Shaping an antibody Fv against a pentapeptide repeat protein

The target, a pentapeptide repeat-containing protein from Petrachloros mirabilis, or possibly one domain of it: MPDASIFPFALPQRQPGPLATSPLQRLRESNQCPGCNLQGANLRDASLTRADLRNADLRNADLRNADLRDANLAGATLTGAQLSGTIMPDGLVHP

The starting antibody Fv: VH: EVQLLESGGGLVQPGGSLRLSCAASGFTSSNLAESWVRQAPGKGLEWVSAIDESGDSTYYADSVKGRFTISRDNSKNTLYLQMNSLRAEDTAVYYCAKGGPSSGALPFWGQGTLVTVSS VL: DIVMTQSPDSLAVSLGERATINCKSSQSLLDSGDGLNYLAWYQQKPGQPPKLLIYWVSRRASGVPDRFSGSGSGTDFTLTISSLQAEDVAVYYCQQSLQQPSTFGQGTKVEIK

A model of the two together, with the target as the first chain:
């Protein structure tokens, strides 16, 4: 990095919340990731039943064969997500 | 496990009003798109109105626009259809149905409530 | 609005024989963005609500026997019951969900011959 003063918010050592983990790791550990940035996340085959994904950014995520039954996707963005074989929140399977 | 139960149907005169309710039980019902579909006696299915998963967008068939209002109370897990200026041609069994997101198909249906508009 | 037209309006089929129901849409049901056709089939028995049978043209809903199959693309779709059973006597509806308002076919009544 050529000049540390260009990145002031990176220097104050902003700490993540209590779990101190990436959004993907939080989702896998707690089934809760409302408002999370999950762009491009590898969620293939994931067990996400009843997950809270409200307002999550899932653009270009790999959700192939994931189980989203009863998950809350209100306000979530799925543009470009791979959904083949995904069980959608209503129990229907995406081709 | 998911159950939908309509209520509020009955006999009403032309020009009258009714409010239909659809009580849902089960986790999936609060996170899905919700629809009203009606069926006149001896006739086919007619989509009437829908509300999206977030509650931000509502949609109406032309035959009911300006007279019917769909709404939802997420705290009570209940869908409503306010029907004003009722006409004889609104006589039907009214079903609530839920599905989404994505396919637009309706895997969940209630038992229906009869609305009769007659003088 | 997309008009959905079923044929025939009714048909009588002997037990164990094939029943074929056609559904034609006034516009293509193919979404160019995802390559999917937004077509579903429902079964309705007297005094009951409709029951989802098939979605996205050919996928069976949970609990639907494999004698029910769907096919087609664009504007022409078919529901096939490969071996009619007594419990399959019902009215069948197709539905498009590509654009609002979502619309249904007029229904096809299937009876035992």

The site combines target loop residues (Arg50, Asp70 to Gly75, Leu78, Pro89, Asp90 and Pro95) with strand residues Met88 and Leu92 to His94. At the start, VH meets Asn72, Pro89, Asp90 and Leu92, while VL covers Leu92 to Pro95. Antibody residues are labelled VH or VL and numbered sequentially along each chain; unlabelled residues are the target's. Every structure and binding effect described here is computed, not measured.

1. Q: What do VH S102K and S103D do in CDR-H3? A: They bring a large predicted loss. The serines only graze the target, VH Ser102 at Met88 and His94, VH Ser103 at Leu92, and the variant cannot be placed reliably. Charges may be unwelcome beside this largely nonpolar patch.

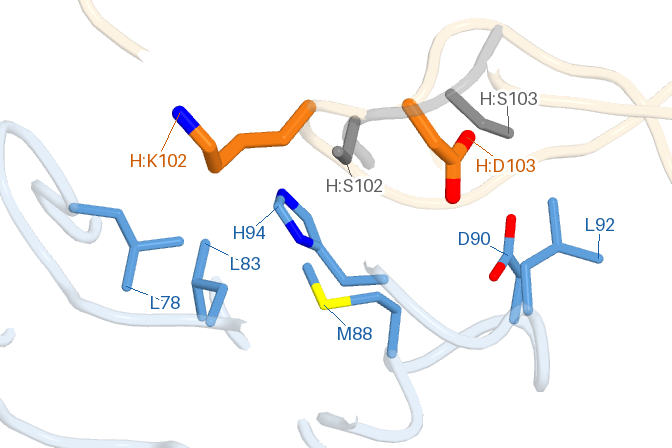
VH S102K and S103D near target Met88, Leu92 and His94, with old side chains gray, new ones orange and target residues blue. Only one of the repeated predictions is pictured each time, with dashes for its possible hydrogen bonds; the text goes by what most predictions agree on, which may be fewer bonds.

2. Q: How do VH N31H in CDR-H1 and VL L36G in CDR-L1 fare? A: Predicted binding is much weaker. VH His31 keeps the asparagine's hydrogen bond and packing with Asn72, but VL Gly36 has no side chain to rest on Pro95. That lost nonpolar contact is a plausible cause, though the histidine may share responsibility.

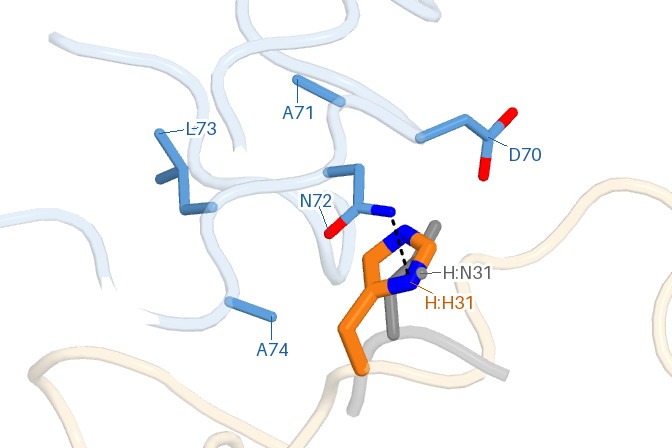
VH N31H beside target Asp70, Ala71 and Asn72.

3. Q: What follows from VH T28P and S30G, both in CDR-H1? A: A predicted gain, and this becomes the working design. VH Pro28 settles against Asp70, which threonine only brushed. VH Gly30 lightly meets Asn72 and Ala74, where serine had no lasting contact, and VH Glu53 gains packing against Ala74. A rigid proline and a flexible glycine may together reshape the loop for a closer fit.

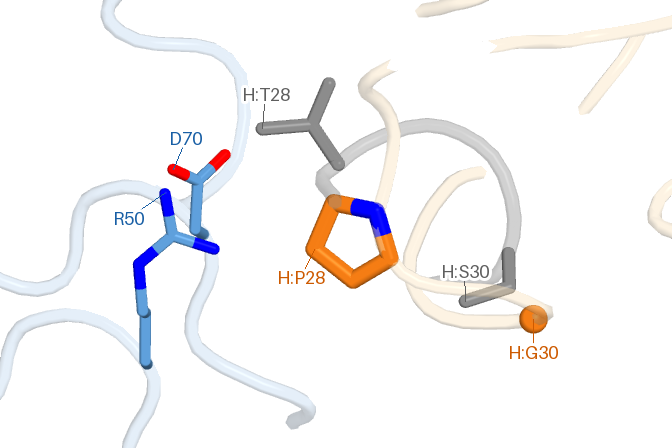
VH T28P and S30G near target Arg50 and Asp70, with the old binder laid onto the new pose.

4. Q: What about VH L32G in CDR-H1, VH S103R and F108Y in CDR-H3, and VL L36I? A: The set is predicted to diminish binding greatly, and no dependable arrangement emerges. Previously, VH Leu32 lies against Pro89 and Asp90, VH Phe108 against Asp90 and VL Leu36 against Pro95, while VH Ser103 skims Leu92. Removing the VH leucine could leave a hollow, but four simultaneous replacements obscure the cause.

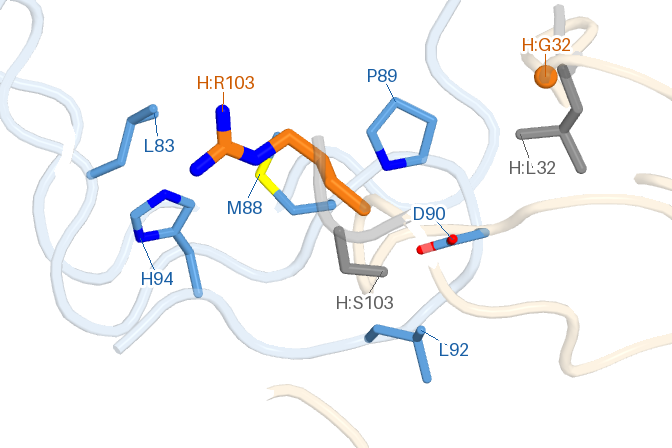
VH S103R and L32G near target Pro89, Asp90 and Leu92, overlaid on the earlier pose.

5. Q: Where do VH S102H and, in CDR-L2, VL R59K lead? A: Predicted binding is about the same, so the working design stays. VH His102 stacks up a hydrogen bond and packing with His94, which serine hardly reached. The shorter VL Lys59 retains the arginine's contact with Val93 but loses Pro95. The two effects may cancel, or both may be small.

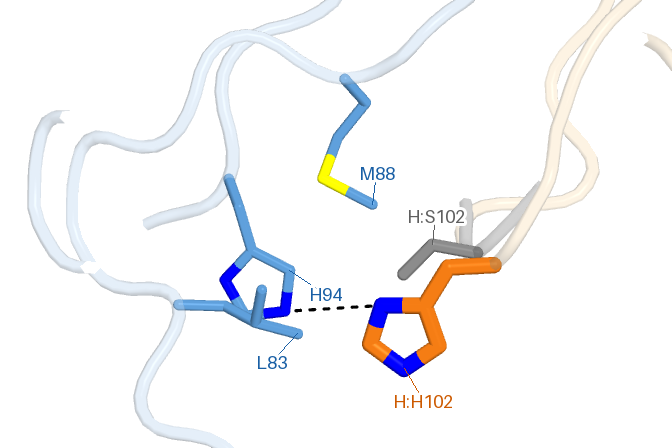
VH S102H beside target Met88 and His94.

6. Q: How does the Fv respond to VH S29T in CDR-H1 and VH P107A in CDR-H3? A: With a predicted loss. VH Thr29 grazes Asn72 just as serine does. VH Pro107 spans Asp90 and Leu92, whereas alanine reaches only Leu92. The proline ring, which supplies both surface and loop stiffness, is the likelier missing ingredient.

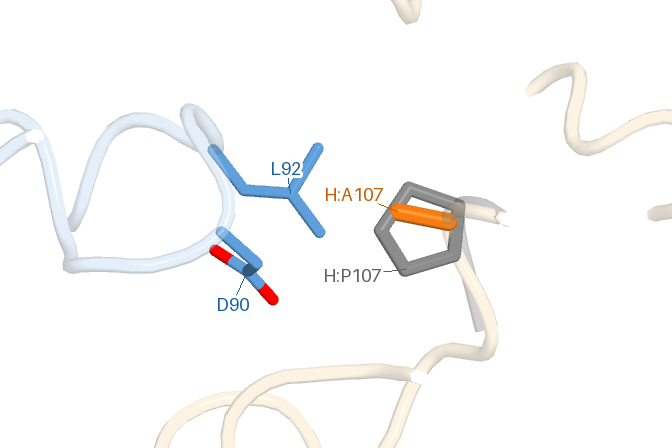
VH P107A beside target Asp90 and Leu92.

7. Q: What comes of VH G99R and P107S in CDR-H3? A: Predicted binding is far weaker, and the complex has no trustworthy model. VH Gly99 sits at the edge of Asp90, and VH Pro107 covers Asp90 and Leu92. Arginine might seem a natural partner for aspartate, but there may be no room for it here, and the proline ring is gone too.

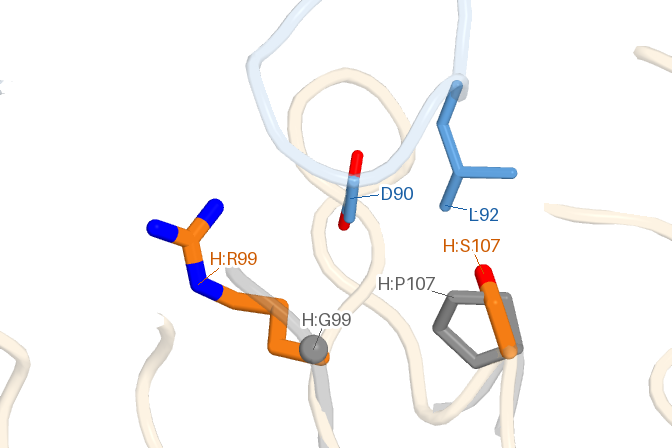
VH G99R and P107S near target Asp90 and Leu92, overlaid on the earlier pose.

8. Q: What happens when VH P28T restores the threonine, alongside VH N31H? A: The pair is predicted to diminish binding. VH Thr28 trades the proline's packing against Asp70 for a hydrogen bond involving the backbone. VH His31 touches Asp70 and Asn72, but lacks the hydrogen bond that VH Asn31 now makes to the Ala71 backbone. One hydrogen bond need not substitute for another, though either replacement could be responsible.

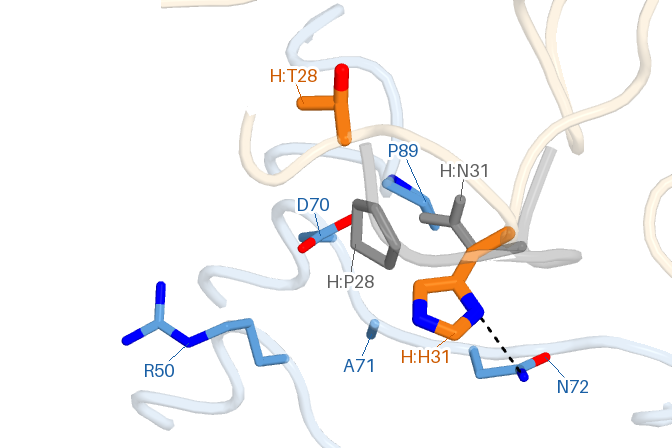
VH N31H and P28T near target Asp70, Ala71 and Asn72.

9. Q: What is the effect of VH S54Y in CDR-H2, VH P101S in CDR-H3, framework VL Y55L, and VL R59T? A: A large predicted loss, with the binder's position left uncertain. Beforehand, VH Ser54 brushes Ala74 and Gly75, VH Pro101 meets Pro89, and VL Arg59 lies along Val93 and Pro95. VL Tyr55 covers Leu92 and Val93 and hydrogen-bonds to the Val93 backbone. Leucine cannot offer that side-chain bond, one of several possible costs.

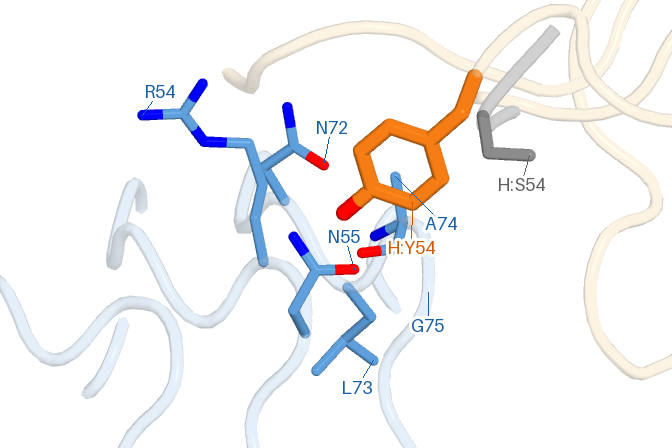
VH S54Y near target Asn72, Ala74 and Gly75, overlaid on the earlier pose.

10. Q: And VH L32F with VH F108N? A: Predicted binding drops sharply, and no reliable complex results. Both original side chains press against Asp90, with VH Leu32 also on Pro89. Making one bulkier and the other small and polar may spoil their shared fit.

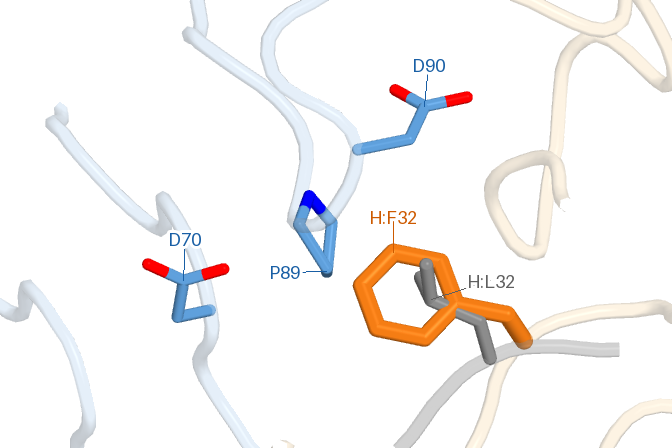
VH L32F near target Asp70, Pro89 and Asp90.

11. Q: What do VH S54T and, in CDR-H3, VH A105F bring? A: They are predicted to boost binding, and both enter the working design. VH Thr54 rests on Ala74, which serine only skimmed. VH Phe105 lies against Leu92, where alanine had faint contact with it and Asp90. Added nonpolar surface on two nonpolar partners probably explains the result, even though VL Trp56 loses its contact with His94.

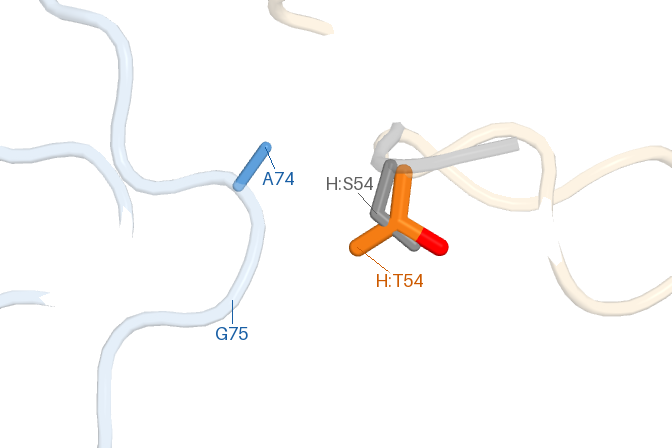
VH S54T beside target Ala74 and Gly75.

12. Q: How do VH S29E, E53P and G99L, spread over the three VH CDRs, combine with VL Y55E? A: Predicted binding is much weaker, with no dependable placement. In the working design, VH Ser29 grazes Asn72, VH Glu53 leans on Ala74 and VH Gly99 borders Asp90. Glutamate in place of VL Tyr55 would put a charge where a ring covers Leu92 and Val93, and leucine may crowd VH position 99. Neither is tested alone.

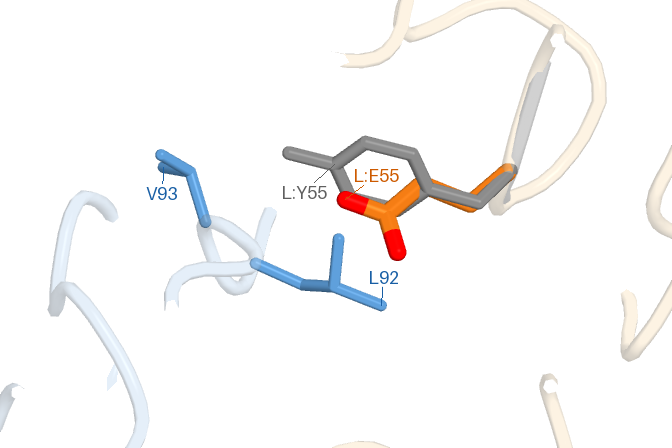
VL Y55E near target Leu92 and Val93, overlaid on the earlier pose.

13. Q: What results from VH G100R in CDR-H3 and VL A61R in CDR-L2? A: A large predicted loss. VH Arg100 keeps the glycine's backbone hydrogen bond to Asp90 and adds packing against Met88 and Asp90. VL Arg61 just reaches Leu92, where alanine had no regular target contact. These contacts do not explain the outcome.

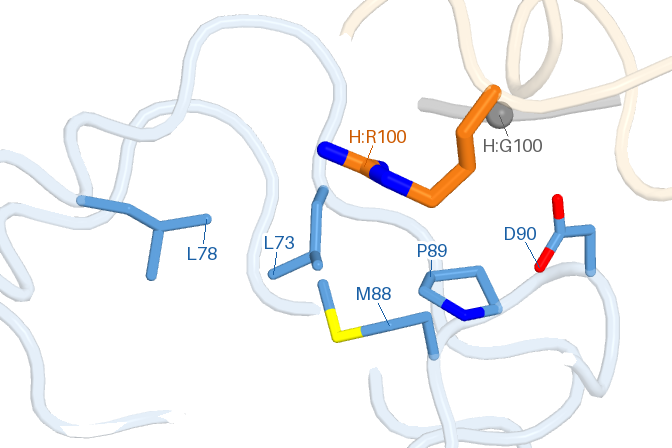
VH G100R near target Met88, Pro89 and Asp90.

14. Q: What if VH G100R and VL A61R come with VH P101T and, in CDR-L1, VL D34S? A: Predicted binding is stronger, and all four join the working design. VH Arg100 lies across Met88, Pro89 and Asp90, without the backbone hydrogen bond. VH Thr101 gives up the proline's contacts with Leu73 and Pro89. VL Arg61 again grazes Leu92, and neither residue at VL position 34 holds a target contact. Comparison with trial 13 points to VH P101T, VL D34S or both; perhaps removing the proline lets the neighbouring arginine settle.

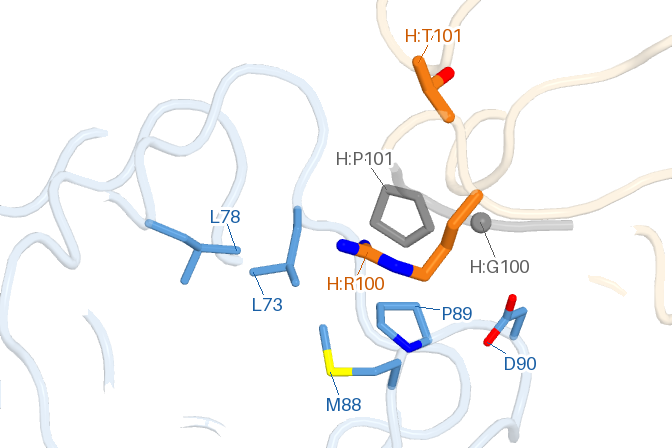
VH G100R and P101T near target Leu73, Met88, Pro89 and Asp90.

15. Q: How do VH L32V and P107K turn out? A: They are predicted to diminish binding severely, leaving the pose unresolved. Valine may be too short to match the leucine's reach to Pro89 and Asp90. Lysine could in principle pair with Asp90, but it replaces a compact ring that also fits against Leu92.

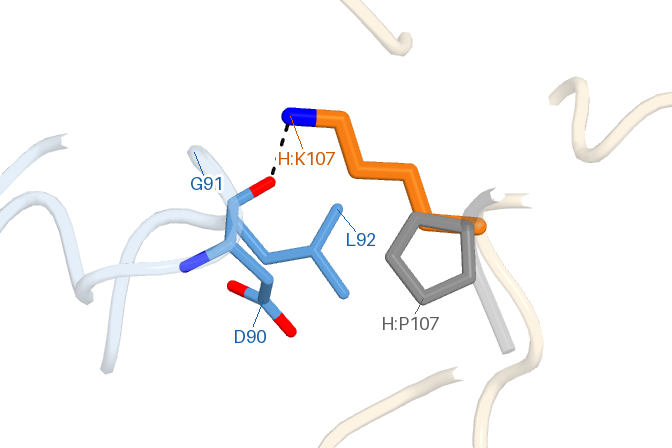
VH P107K near target Asp90, Gly91 and Leu92.

16. Q: What about two leucines, VH N31L and P107L? A: The predicted loss is large, and the Fv finds no convincing position. Leucine cannot reproduce the side-chain hydrogen bonding of VH Asn31, which engages the Ala71 backbone while resting on Asn72. At VH position 107, nonpolar character alone may not replace the proline's shape over Asp90 and Leu92.

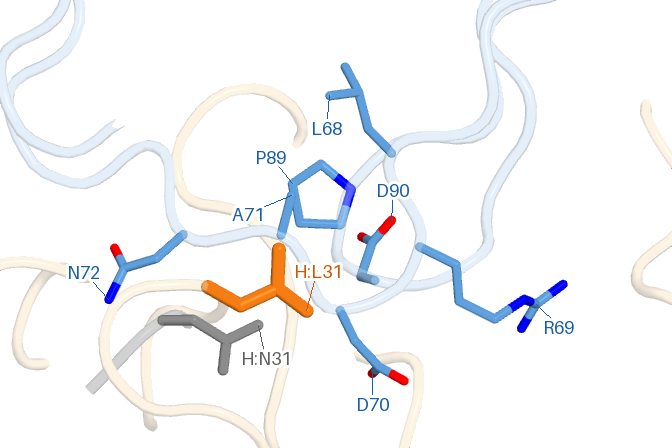
VH N31L near target Asp70, Ala71 and Asn72, overlaid on the earlier pose.

17. Q: And two valines, VH R100V and F105V? A: Predicted binding is essentially unchanged, and the working design is retained. VH Val100 loses Met88, keeps Pro89 and Asp90, and regains the backbone hydrogen bond to Asp90. VH Val105 still contacts Leu92. This suggests that neither the positive charge nor the aromatic ring is essential.

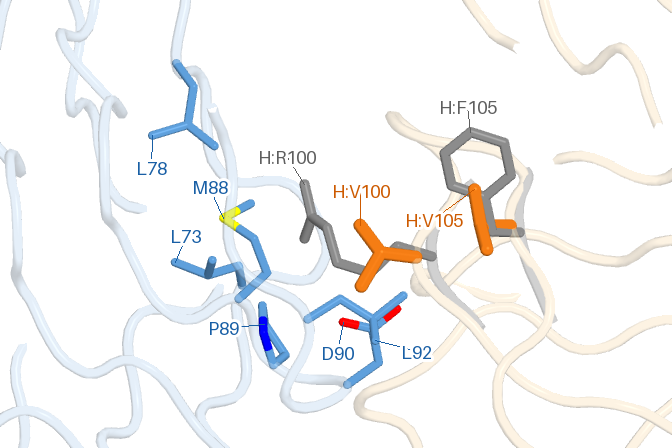
VH R100V and F105V near target Met88, Pro89, Asp90 and Leu92.

18. Q: What do VH L32F, E53Y and P107R do together with VL Y55F? A: Predicted binding is far weaker, and no reliable model forms. The VH replacements add bulk where leucine meets Pro89 and Asp90, glutamate meets Ala74, and proline meets Asp90 and Leu92. VL Phe55 lacks the hydroxyl presumably used to bond to the Val93 backbone. Any of these could contribute.

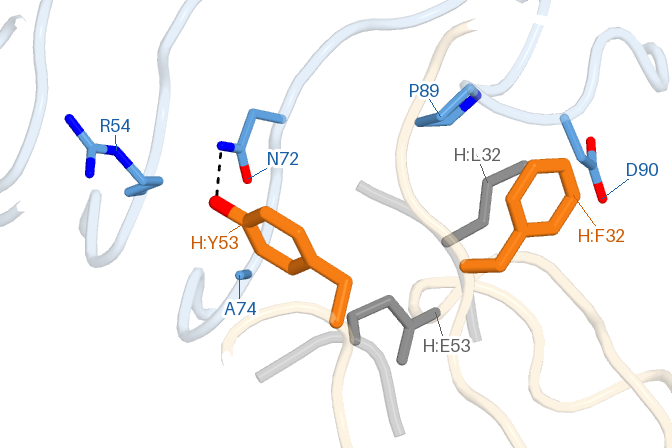
VH E53Y and L32F near target Ala74, Pro89 and Asp90.

The best design overall is the one from trial 14, with a confidently modelled interface and much stronger predicted binding than the start. It carries VH T28P, S30G, S54T, G100R, P101T and A105F, plus VL D34S and A61R.

Its sequence: VH: EVQLLESGGGLVQPGGSLRLSCAASGFPSGNLAESWVRQAPGKGLEWVSAIDETGDSTYYADSVKGRFTISRDNSKNTLYLQMNSLRAEDTAVYYCAKGRTSSGFLPFWGQGTLVTVSS VL: DIVMTQSPDSLAVSLGERATINCKSSQSLLDSGSGLNYLAWYQQKPGQPPKLLIYWVSRRRSGVPDRFSGSGSGTDFTLTISSLQAEDVAVYYCQQSLQQPSTFGQGTKVEIK

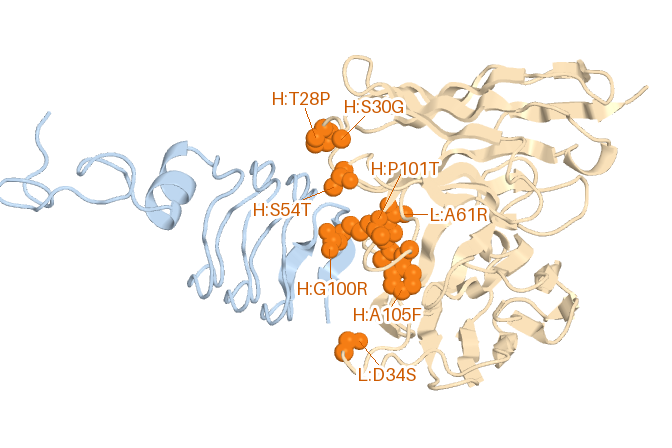
The whole final complex, with the target pale blue, the binder pale orange and side chains that differ from the start as orange spheres.

So what does this target want? The predictions favor close, mostly nonpolar packing around Pro89, Asp90 and Leu92, supplied by VH Leu32, Pro107 and Phe108 and VL Leu52. VH position 105 suits a nonpolar side chain such as phenylalanine or valine. VH position 100 accepts arginine or valine, but arginine is favored only in the company of VH Thr101 and VL Ser34. Along Leu92 to Pro95, the models keep VL Tyr55 for its ring and hydrogen bond, with VL Leu36, Trp56 and Arg59 alongside. On the Asp70 to Ala74 loop, they favor VH Pro28 with VH Gly30, a hydrogen-bonding VH Asn31, and VH Glu53 and Thr54 against Ala74.

The predictions argue against replacing VH Asn31, Leu32, Pro107 or Phe108, or VL Leu36 or Tyr55, against enlarging VH Gly99, and against charging VH positions 102 and 103. Since replacements always come in groups, these cautions are inferences, best supported where losses recur, as at VH positions 32 and 107.